# Fitting a nanobody to a phosphate ABC transporter substrate-binding protein

A surface that mixes charged and nonpolar groups poses a chemical problem: a binder must cover the nonpolar parts without leaving charges stripped of water and unpaired. This site on a phosphate ABC transporter substrate-binding protein from Colwelliaceae is such a surface, largely helical, with lysines beside aromatic rings. All structures and binding outcomes here come from computation rather than experiment.

Target sequence: MNKLKLLLLSSCFTAFSSQAVTVIVHPSNADALDKKAVKKIFLGKTKKFPNGDEAIPIDLKSGQLRGDFLKAVVGKSESQFKAYWSKLVFTGKGQAPRSVDSEAEIVDLISKNPNLIGYVSDGAVNDSVKSVGQF

Starting nanobody: EVQLVESGGGVVQPGGSLRLSCAASGFTFSKRPMYWYRQAAGIERELIAAISESGTTWYVDSVKGRFTISRDNSENTMYLQMNSLRAEDTGLYYCATPEFFEDGNEKEYWGQGTLVTVSS

Folding the sequences together gives this model.
């Protein structure tokens, strides 16, 4: 009976349907970055990659992927993240990450500048950038 | 123990005004920045105004020119003067203040909120 075999295949595929946010850097960046390091960069708590080079976060202006990244990696809602950076900017203690309109733009910017770090969906990753982790 | 108590909320028509107060105790008020947050139903709290220890102010764009934050260090009280109120200003208004720790972490303390309702 074909339905039982299809159900078994369906069960396997549901294990791969979880949403993941992929953090990307320029291919020349040899650093291994864990979630904590990425969080610190996006919160302005560190301004350098482990290799000593400047680390510049690039954000999205809006969207589900942004919300997923902030929750999973930064540990903040969009509202909490906005409040965090508004207070730092207000006190002169930092600049909020530059934000762009699309994942394609993130990929394009990062492919051209080894100091940038950003995030995209798995489907947006290509050979011009390096994945440092899915979260 | 840090305590923050908001007051001054109420029902007002569009275009009206309200003045909120935040009475503070349990910390050195003059040495901490103070914040106002607004929470509409079903939405997370939004930072809308801030005032530093020295009196420097910040406002979210949606309230600039209509709301004025101020503080009176002799009375340990922060204020929010809200003018030209709109229906979208309806919500719970919270005051808050941070505590900073040596490891670079911070904790925010919150009051219980005061309700502002703008309806015709």
């Amino acid at each position: 009976m074909n339905k039982l075999k299809l159900l078994l295949l369906s069960s396997c595929f549901t294990a791969f349907s979880s949403q993941a946010v992929t953090v990307i850097v320029h291919p020349s960046n040899a650093d291994a970055l864990d979630k904590k390091a990425v969080k610190k960069i996006f919160l302005g708590k560190t301004k350098k990659f482990p290799n000593g080079d400047e680390a510049i976060p690039i954000d999205l202006k809006s969207g589900q992927l942004r919300g997923d990244f902030l929750k999973a990696v930064v540990g903040k809602s969009e509202s909490q993240f906005k409040a965090y950076w508004s207070k730092l900017v207000f006190t002169g203690k930092g600049q909020a990450p530059r934000s762009v309109d699309s994942e394609a733009e993130i990929v394009d910017l990062i492919s051209k500048n080894p100091n940038l770090i950003g995030y995209v969906s798995d489907g947006a990753v290509n050979d011009s950038v390096k994945s440092v982790g899915q979260f | 123990e840090v305590q923050l108590v908001e007051s001054g909320g109420g029902v007002v028509q569009p275009g009206g005004s309200l003045r909120l107060s935040c009475a503070a105790s349990g910390f050195t008020f003059s040495k901490r920045p103070m914040y106002w947050y607004r929470q509409a139903a079903g939405i997370e709290r939004e930072l809308i105004a801030a005032i530093s220890e020295s009196g420097t102010t910040w406002y979210v764009d949606s309230v600039k020119g209509r709301f004025t934050i101020s503080r009176d260090n002799s009375e340990n009280t922060m204020y929010l003067q809200m003018n030209s109120l709109r229906a979208e200003d309806t919500g719970l208004y919270y005051c808050a203040t941070p505590e900073f720790f040596e490891d670079g972490n911070e904790k925010e303390y919150w009051g219980q909120g005061t309700l502002v309702t703008v309806s015709s």

Residues are numbered sequentially along each chain, not by an antibody scheme. At the start, the binder's Tyr35, Tyr37, Leu47 and Glu108 surround target Lys87, while Ala50, Ser52 and Trp58 of its CDR2 loop rest against target Phe90. In the binder's framework, Glu44 and the backbone of Arg45 hydrogen-bond to target Ser77 and Ser79, respectively. Each step alters the running best, initially this design.

## Around target Lys87 and Phe90

Step 1, E108D, shortens the CDR3 glutamate that forms a salt bridge with target Lys87. With this change installed, the nanobody is predicted to be an inferior binder. No reliable pose emerges, but aspartate keeps the charge, so the difficulty may be reach from this version of the loop.

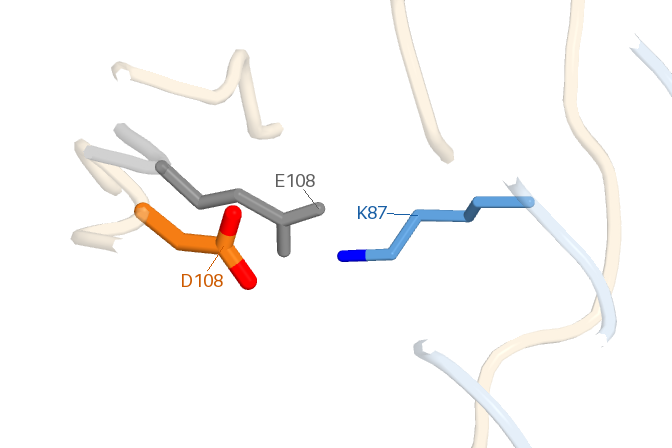
E108D near target Lys87, with the old side chain gray, the new one orange and the target blue. Here and below, any dashes link polar atoms that lie close in one sampled model; the discussion ignores those that don't recur across predictions.

Step 2, S52T/G104K/E108T, replaces the serine against target Phe90, a CDR3 glycine with no steady contact, and the partner of target Lys87. Predicted affinity falls sharply relative to the running best. The pose is uncertain, though removing an acid and adding a base plausibly suits a lysine-rich site poorly.

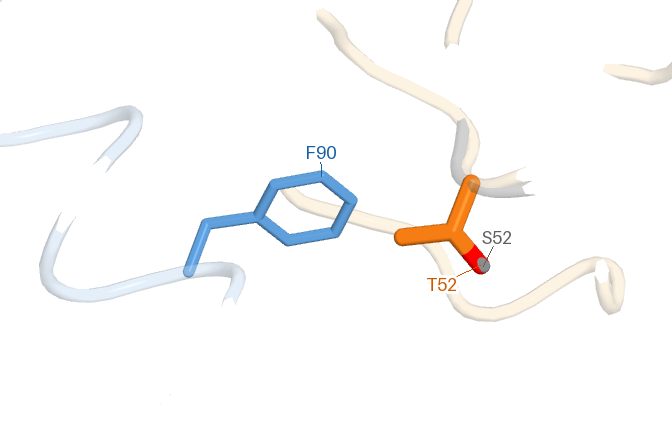
S52T beside target Phe90, with the variant laid onto the earlier pose.

Step 3, I51Y, enlarges a CDR2 residue that only grazes target Phe90. It is expected to make little difference to binding and is not kept. The tyrosine finds no lasting contact, suggesting that this side chain contributes little to the interface.

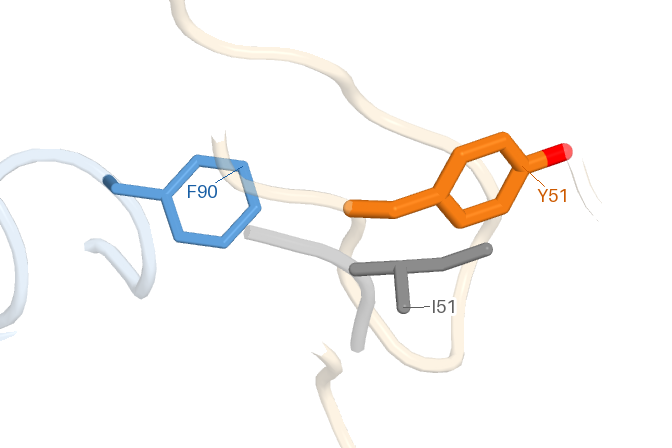
I51Y near target Phe90.

Step 4, S52N, puts an amide in place of the small hydroxyl side chain against target Phe90. According to the model, it likely diminishes binding. The new contacts are unresolved, but asparagine may need more room than the ring leaves.

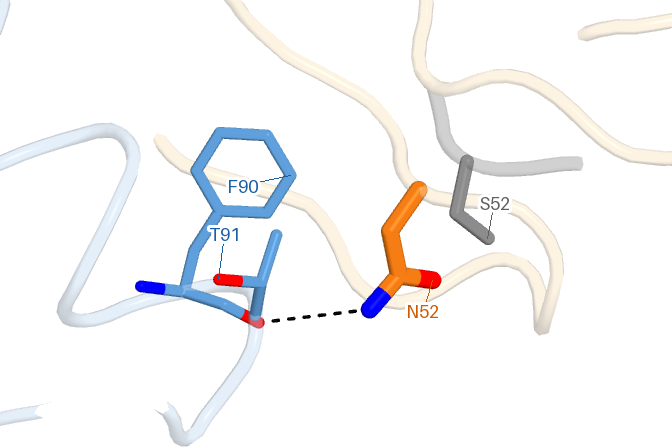
S52N with target Phe90 and Thr91.

Step 5, A50Y/S52L/N105Q, enlarges two residues touching target Phe90 and lengthens a CDR3 asparagine that has no steady partner. The result is predicted to be a far inferior binder, and it cannot be placed with confidence. Crowding at the ring is plausible, though no single change can be blamed.

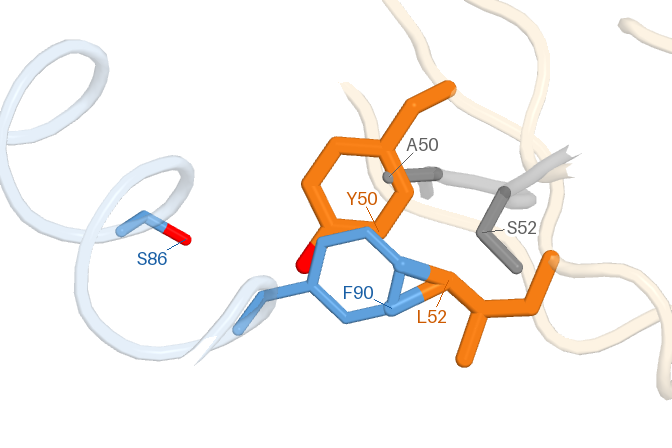
A50Y/S52L with target Ser86 and Phe90.

Step 6, S52R, exchanges the serine against target Phe90 for a long, positive side chain. Computed affinity falls, and the geometry is uncertain. Since neutral asparagine also fares worse, size is a simpler explanation than charge.

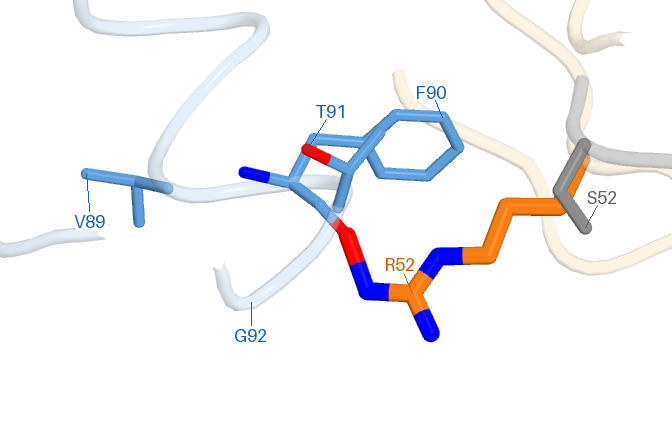
S52R with target Val89, Phe90, Thr91 and Gly92.

## The CDR2 rim and the CDR3 loop

Step 7, S52W/T56L/T57W, replaces the same serine and two CDR2 threonines that brush target Phe90. These changes are expected to impair binding severely. No dependable pose results; three larger nonpolar groups may be more than this corner can hold.

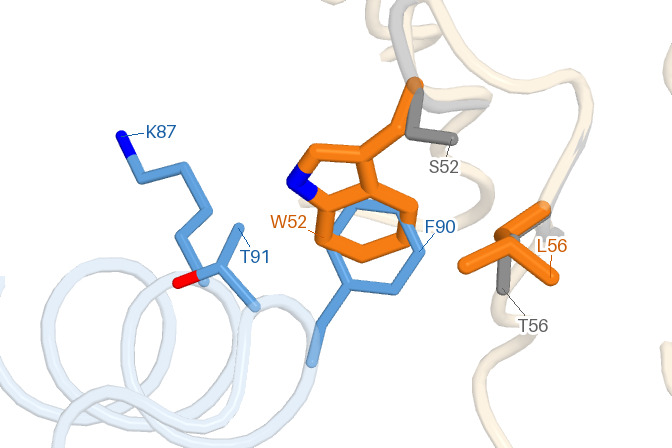
S52W/T56L laid onto the earlier pose, with target Lys87, Phe90 and Thr91.

Step 8, S52N/T56R/W58Y, alters two neighbors of target Phe90 and the tryptophan lying across target Ser86 and Phe90. The model suggests diminished binding, without settling the contacts. S52N is unfavorable alone, so the result says little about its companions.

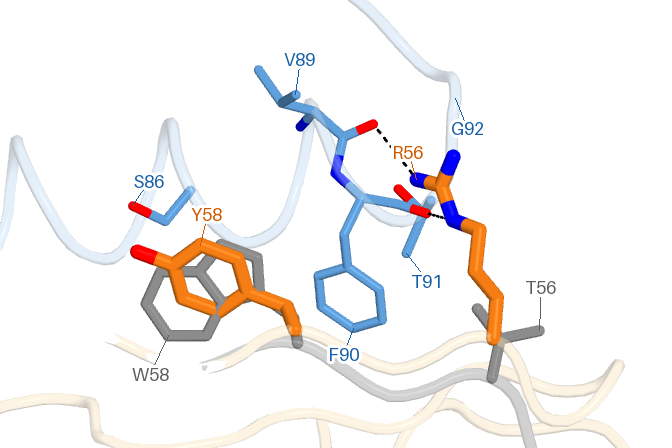
T56R/W58Y near target Ser86, Phe90 and Thr91.

Step 9, T56Y/W58K/E108Y, changes a light contact with target Phe90, the tryptophan against that ring, and the acid paired with target Lys87. With these installed, the binder is predicted to be far inferior. Its pose is unreliable, but losing both an aromatic contact and a salt bridge is a likely cause.

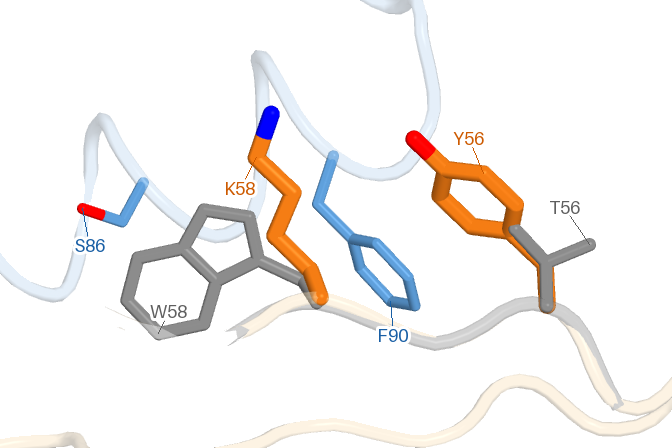
T56Y/W58K laid onto the earlier pose, with target Ser86 and Phe90.

Step 10, S52N/W58Y/E108D, makes conservative changes to residues contacting target Phe90, Ser86 and Lys87. Modelled affinity falls steeply, and no clear pose remains. Two of these changes are unfavorable alone in this background, and their costs may add.

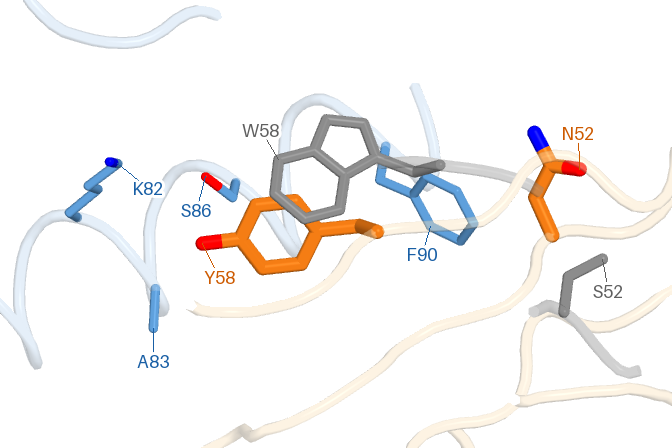
S52N/W58Y with target Lys82, Ala83, Ser86 and Phe90.

Step 11, T56Y/T57K/N105Q, replaces both threonines that skim target Phe90 and the unpartnered CDR3 asparagine. The combination is expected to impair binding greatly. The new pose is uncertain, and the slight original contacts do not explain so large a loss.

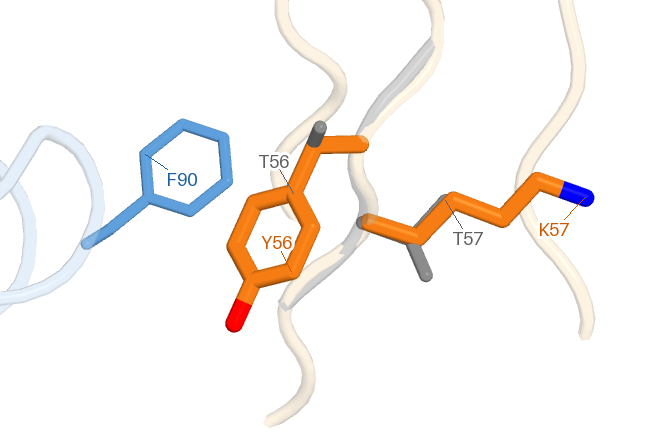
T56Y/T57K laid onto the earlier pose, with target Phe90.

Step 12, G104E, puts an acid in place of the CDR3 glycine, which has no steady target contact. From what the model says, it likely enhances binding, and it becomes the running best. Glu104 itself only grazes target Lys45, but binder Glu106 gains salt bridges to target Lys45 and Lys76 and settles against target Tyr84. The benefit therefore seems largely indirect: replacing flexible glycine may steady the loop, while the added charge draws it toward the lysines.

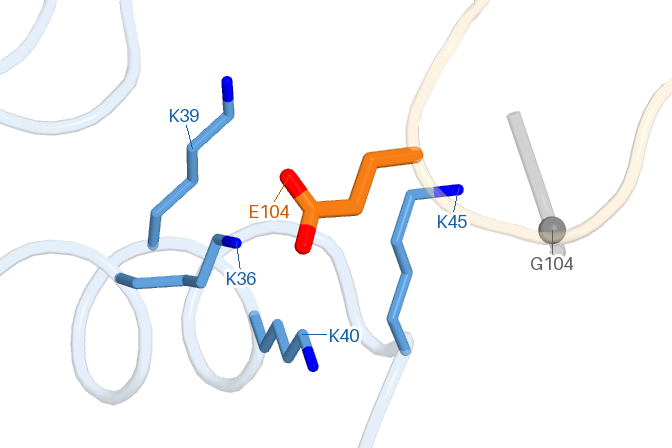
G104E with target Lys36, Lys39, Lys40 and Lys45, the old binder laid onto the new pose.

Step 13, E106F, puts an aromatic ring in place of the glutamate touching target Lys45, Lys76 and Tyr84. The variant is predicted to be a far inferior binder, with no trustworthy pose. Phenylalanine could in principle lie against tyrosine, but it cannot form salt bridges, which probably matter more here.

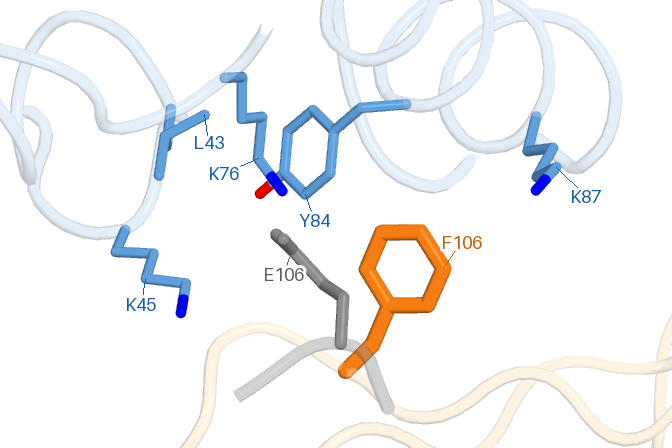
E106F among target Leu43, Lys45, Lys76, Tyr84 and Lys87.

## Target Ser86, Phe90 and their surroundings

Step 14, T56F/W58V/E104Q, replaces the threonine now resting on target Phe90, the tryptophan across target Ser86 and Phe90, and the acid grazing target Lys45. Predicted affinity drops far below that of the running best. The contacts are unresolved; valine probably covers less of the helix, although the other changes may contribute.

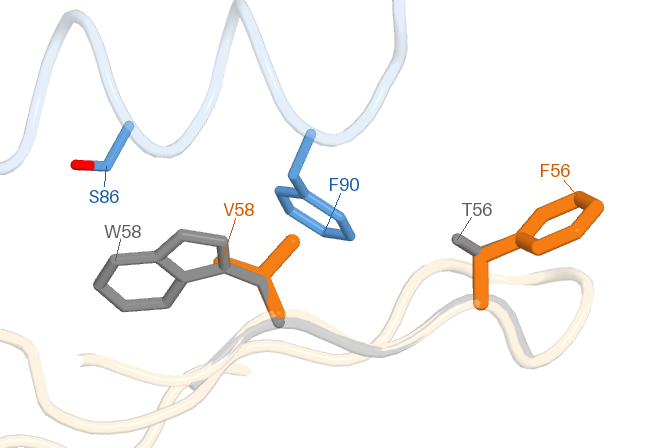
T56F/W58V laid onto the earlier pose, with target Ser86 and Phe90.

Step 15, T56R, changes only that threonine against target Phe90. It is expected to leave binding about the same and is not carried forward. Arginine keeps the contact and adds a hydrogen bond to the backbone of Phe90. The cost of ordering a long, flexible side chain may cancel that gain.

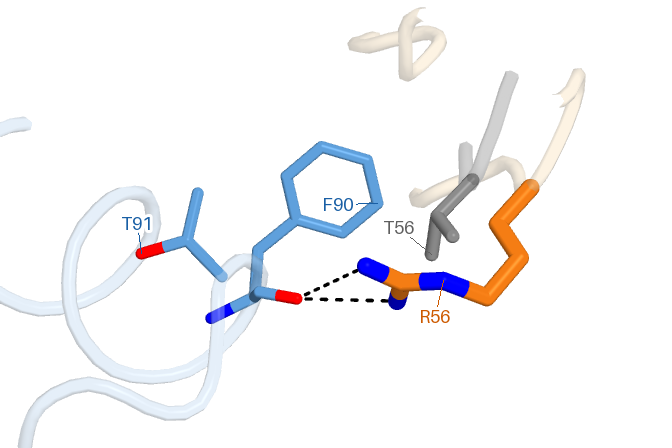
T56R with target Phe90 and Thr91.

Step 16, W58Y/F101T/E102S, changes the tryptophan on target Ser86 and Phe90 and two CDR3 residues without steady contacts. The model indicates enhanced binding, and all three join G104E in the running best. Tyr58 preserves both contacts and adds a hydrogen bond to target Ser86, while Thr101 and Ser102 find no steady partners. A ring bearing a hydroxyl plausibly suits this mixed patch, but the CDR3 changes could also help by reshaping their loop.

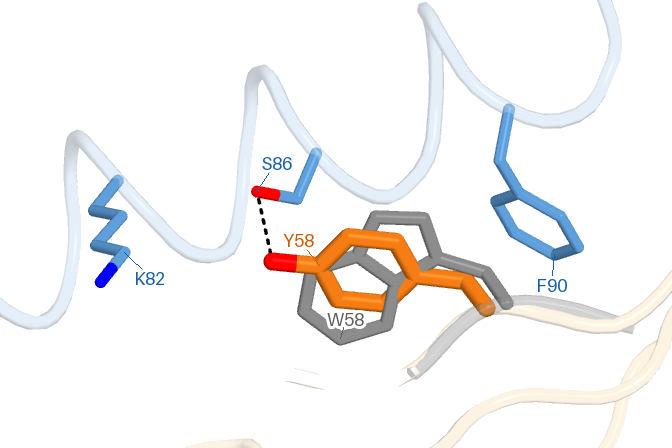
W58Y with target Lys82, Ser86 and Phe90.

Step 17, P98T/N105D/E108D, replaces two CDR3 residues lacking steady contacts and shortens the acid paired with target Lys87. With these installed, the binder is predicted to be superior and becomes the running best. Thr98 hydrogen-bonds to target Lys87, Asp108 keeps the salt bridge, and Asp105 pairs with target Lys39. Binder Phe100 now lies against target Tyr84 and Lys87, and binder Tyr37 against target Ala83, although binder Glu106 loses its bridge to Lys45.

E108D is unfavorable alone in step 1, yet here belongs to a favorable set. Removing proline may let the loop bring the shorter acid within reach, or the other changes may simply outweigh its cost.

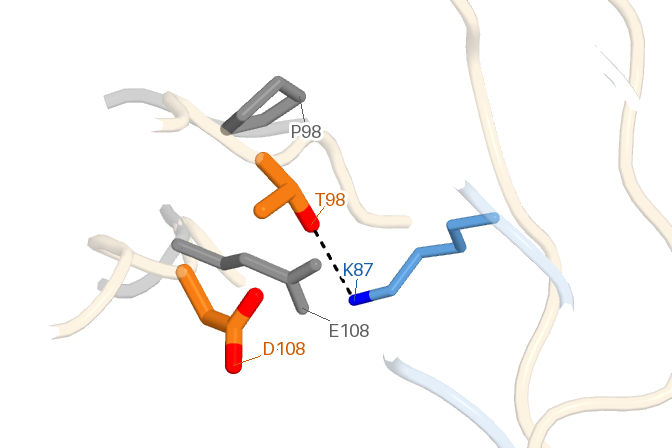
P98T/E108D around target Lys87.

## What the target wants from a binder

The best design overall carries W58Y/P98T/F101T/E102S/G104E/N105D/E108D. It is predicted to bind far better than the start, and its interface is modelled with confidence.

Final sequence: EVQLVESGGGVVQPGGSLRLSCAASGFTFSKRPMYWYRQAAGIERELIAAISESGTTYYVDSVKGRFTISRDNSENTMYLQMNSLRAEDTGLYYCATTEFTSDEDEKDYWGQGTLVTVSS

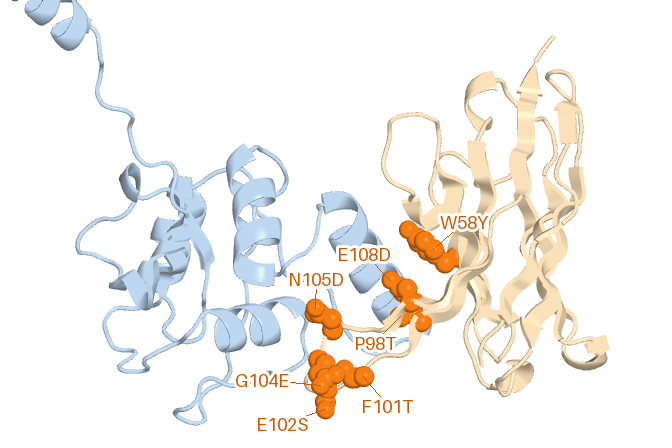
The final complex, with the target pale blue, the binder pale orange and side chains that differ from the start as orange spheres.

The predictions favor an acidic CDR3 facing the target's lysines. Binder Asp103, Asp105, Glu106 and Asp108 pair with target Lys40, Lys39, Lys76 and Lys87, respectively, while the backbones of binder Thr101 and Glu104 hydrogen-bond to target Lys45. Target Lys87 also receives hydrogen bonds from binder Tyr37 and Thr98 and aromatic cover from binder Tyr35 and Phe100. The framework contacts with target Ser77, Ser79 and Ala83 persist, although no step tests them.

At target Phe90, the predictions favor small residues at binder positions 50 and 52, with the firmer evidence for serine at 52, and an aromatic ring at 58, where tyrosine can also hydrogen-bond to target Ser86. They argue against enlarging Ser52, adding bulk at several CDR2 positions together, or removing the negative charge at binder position 106 or 108.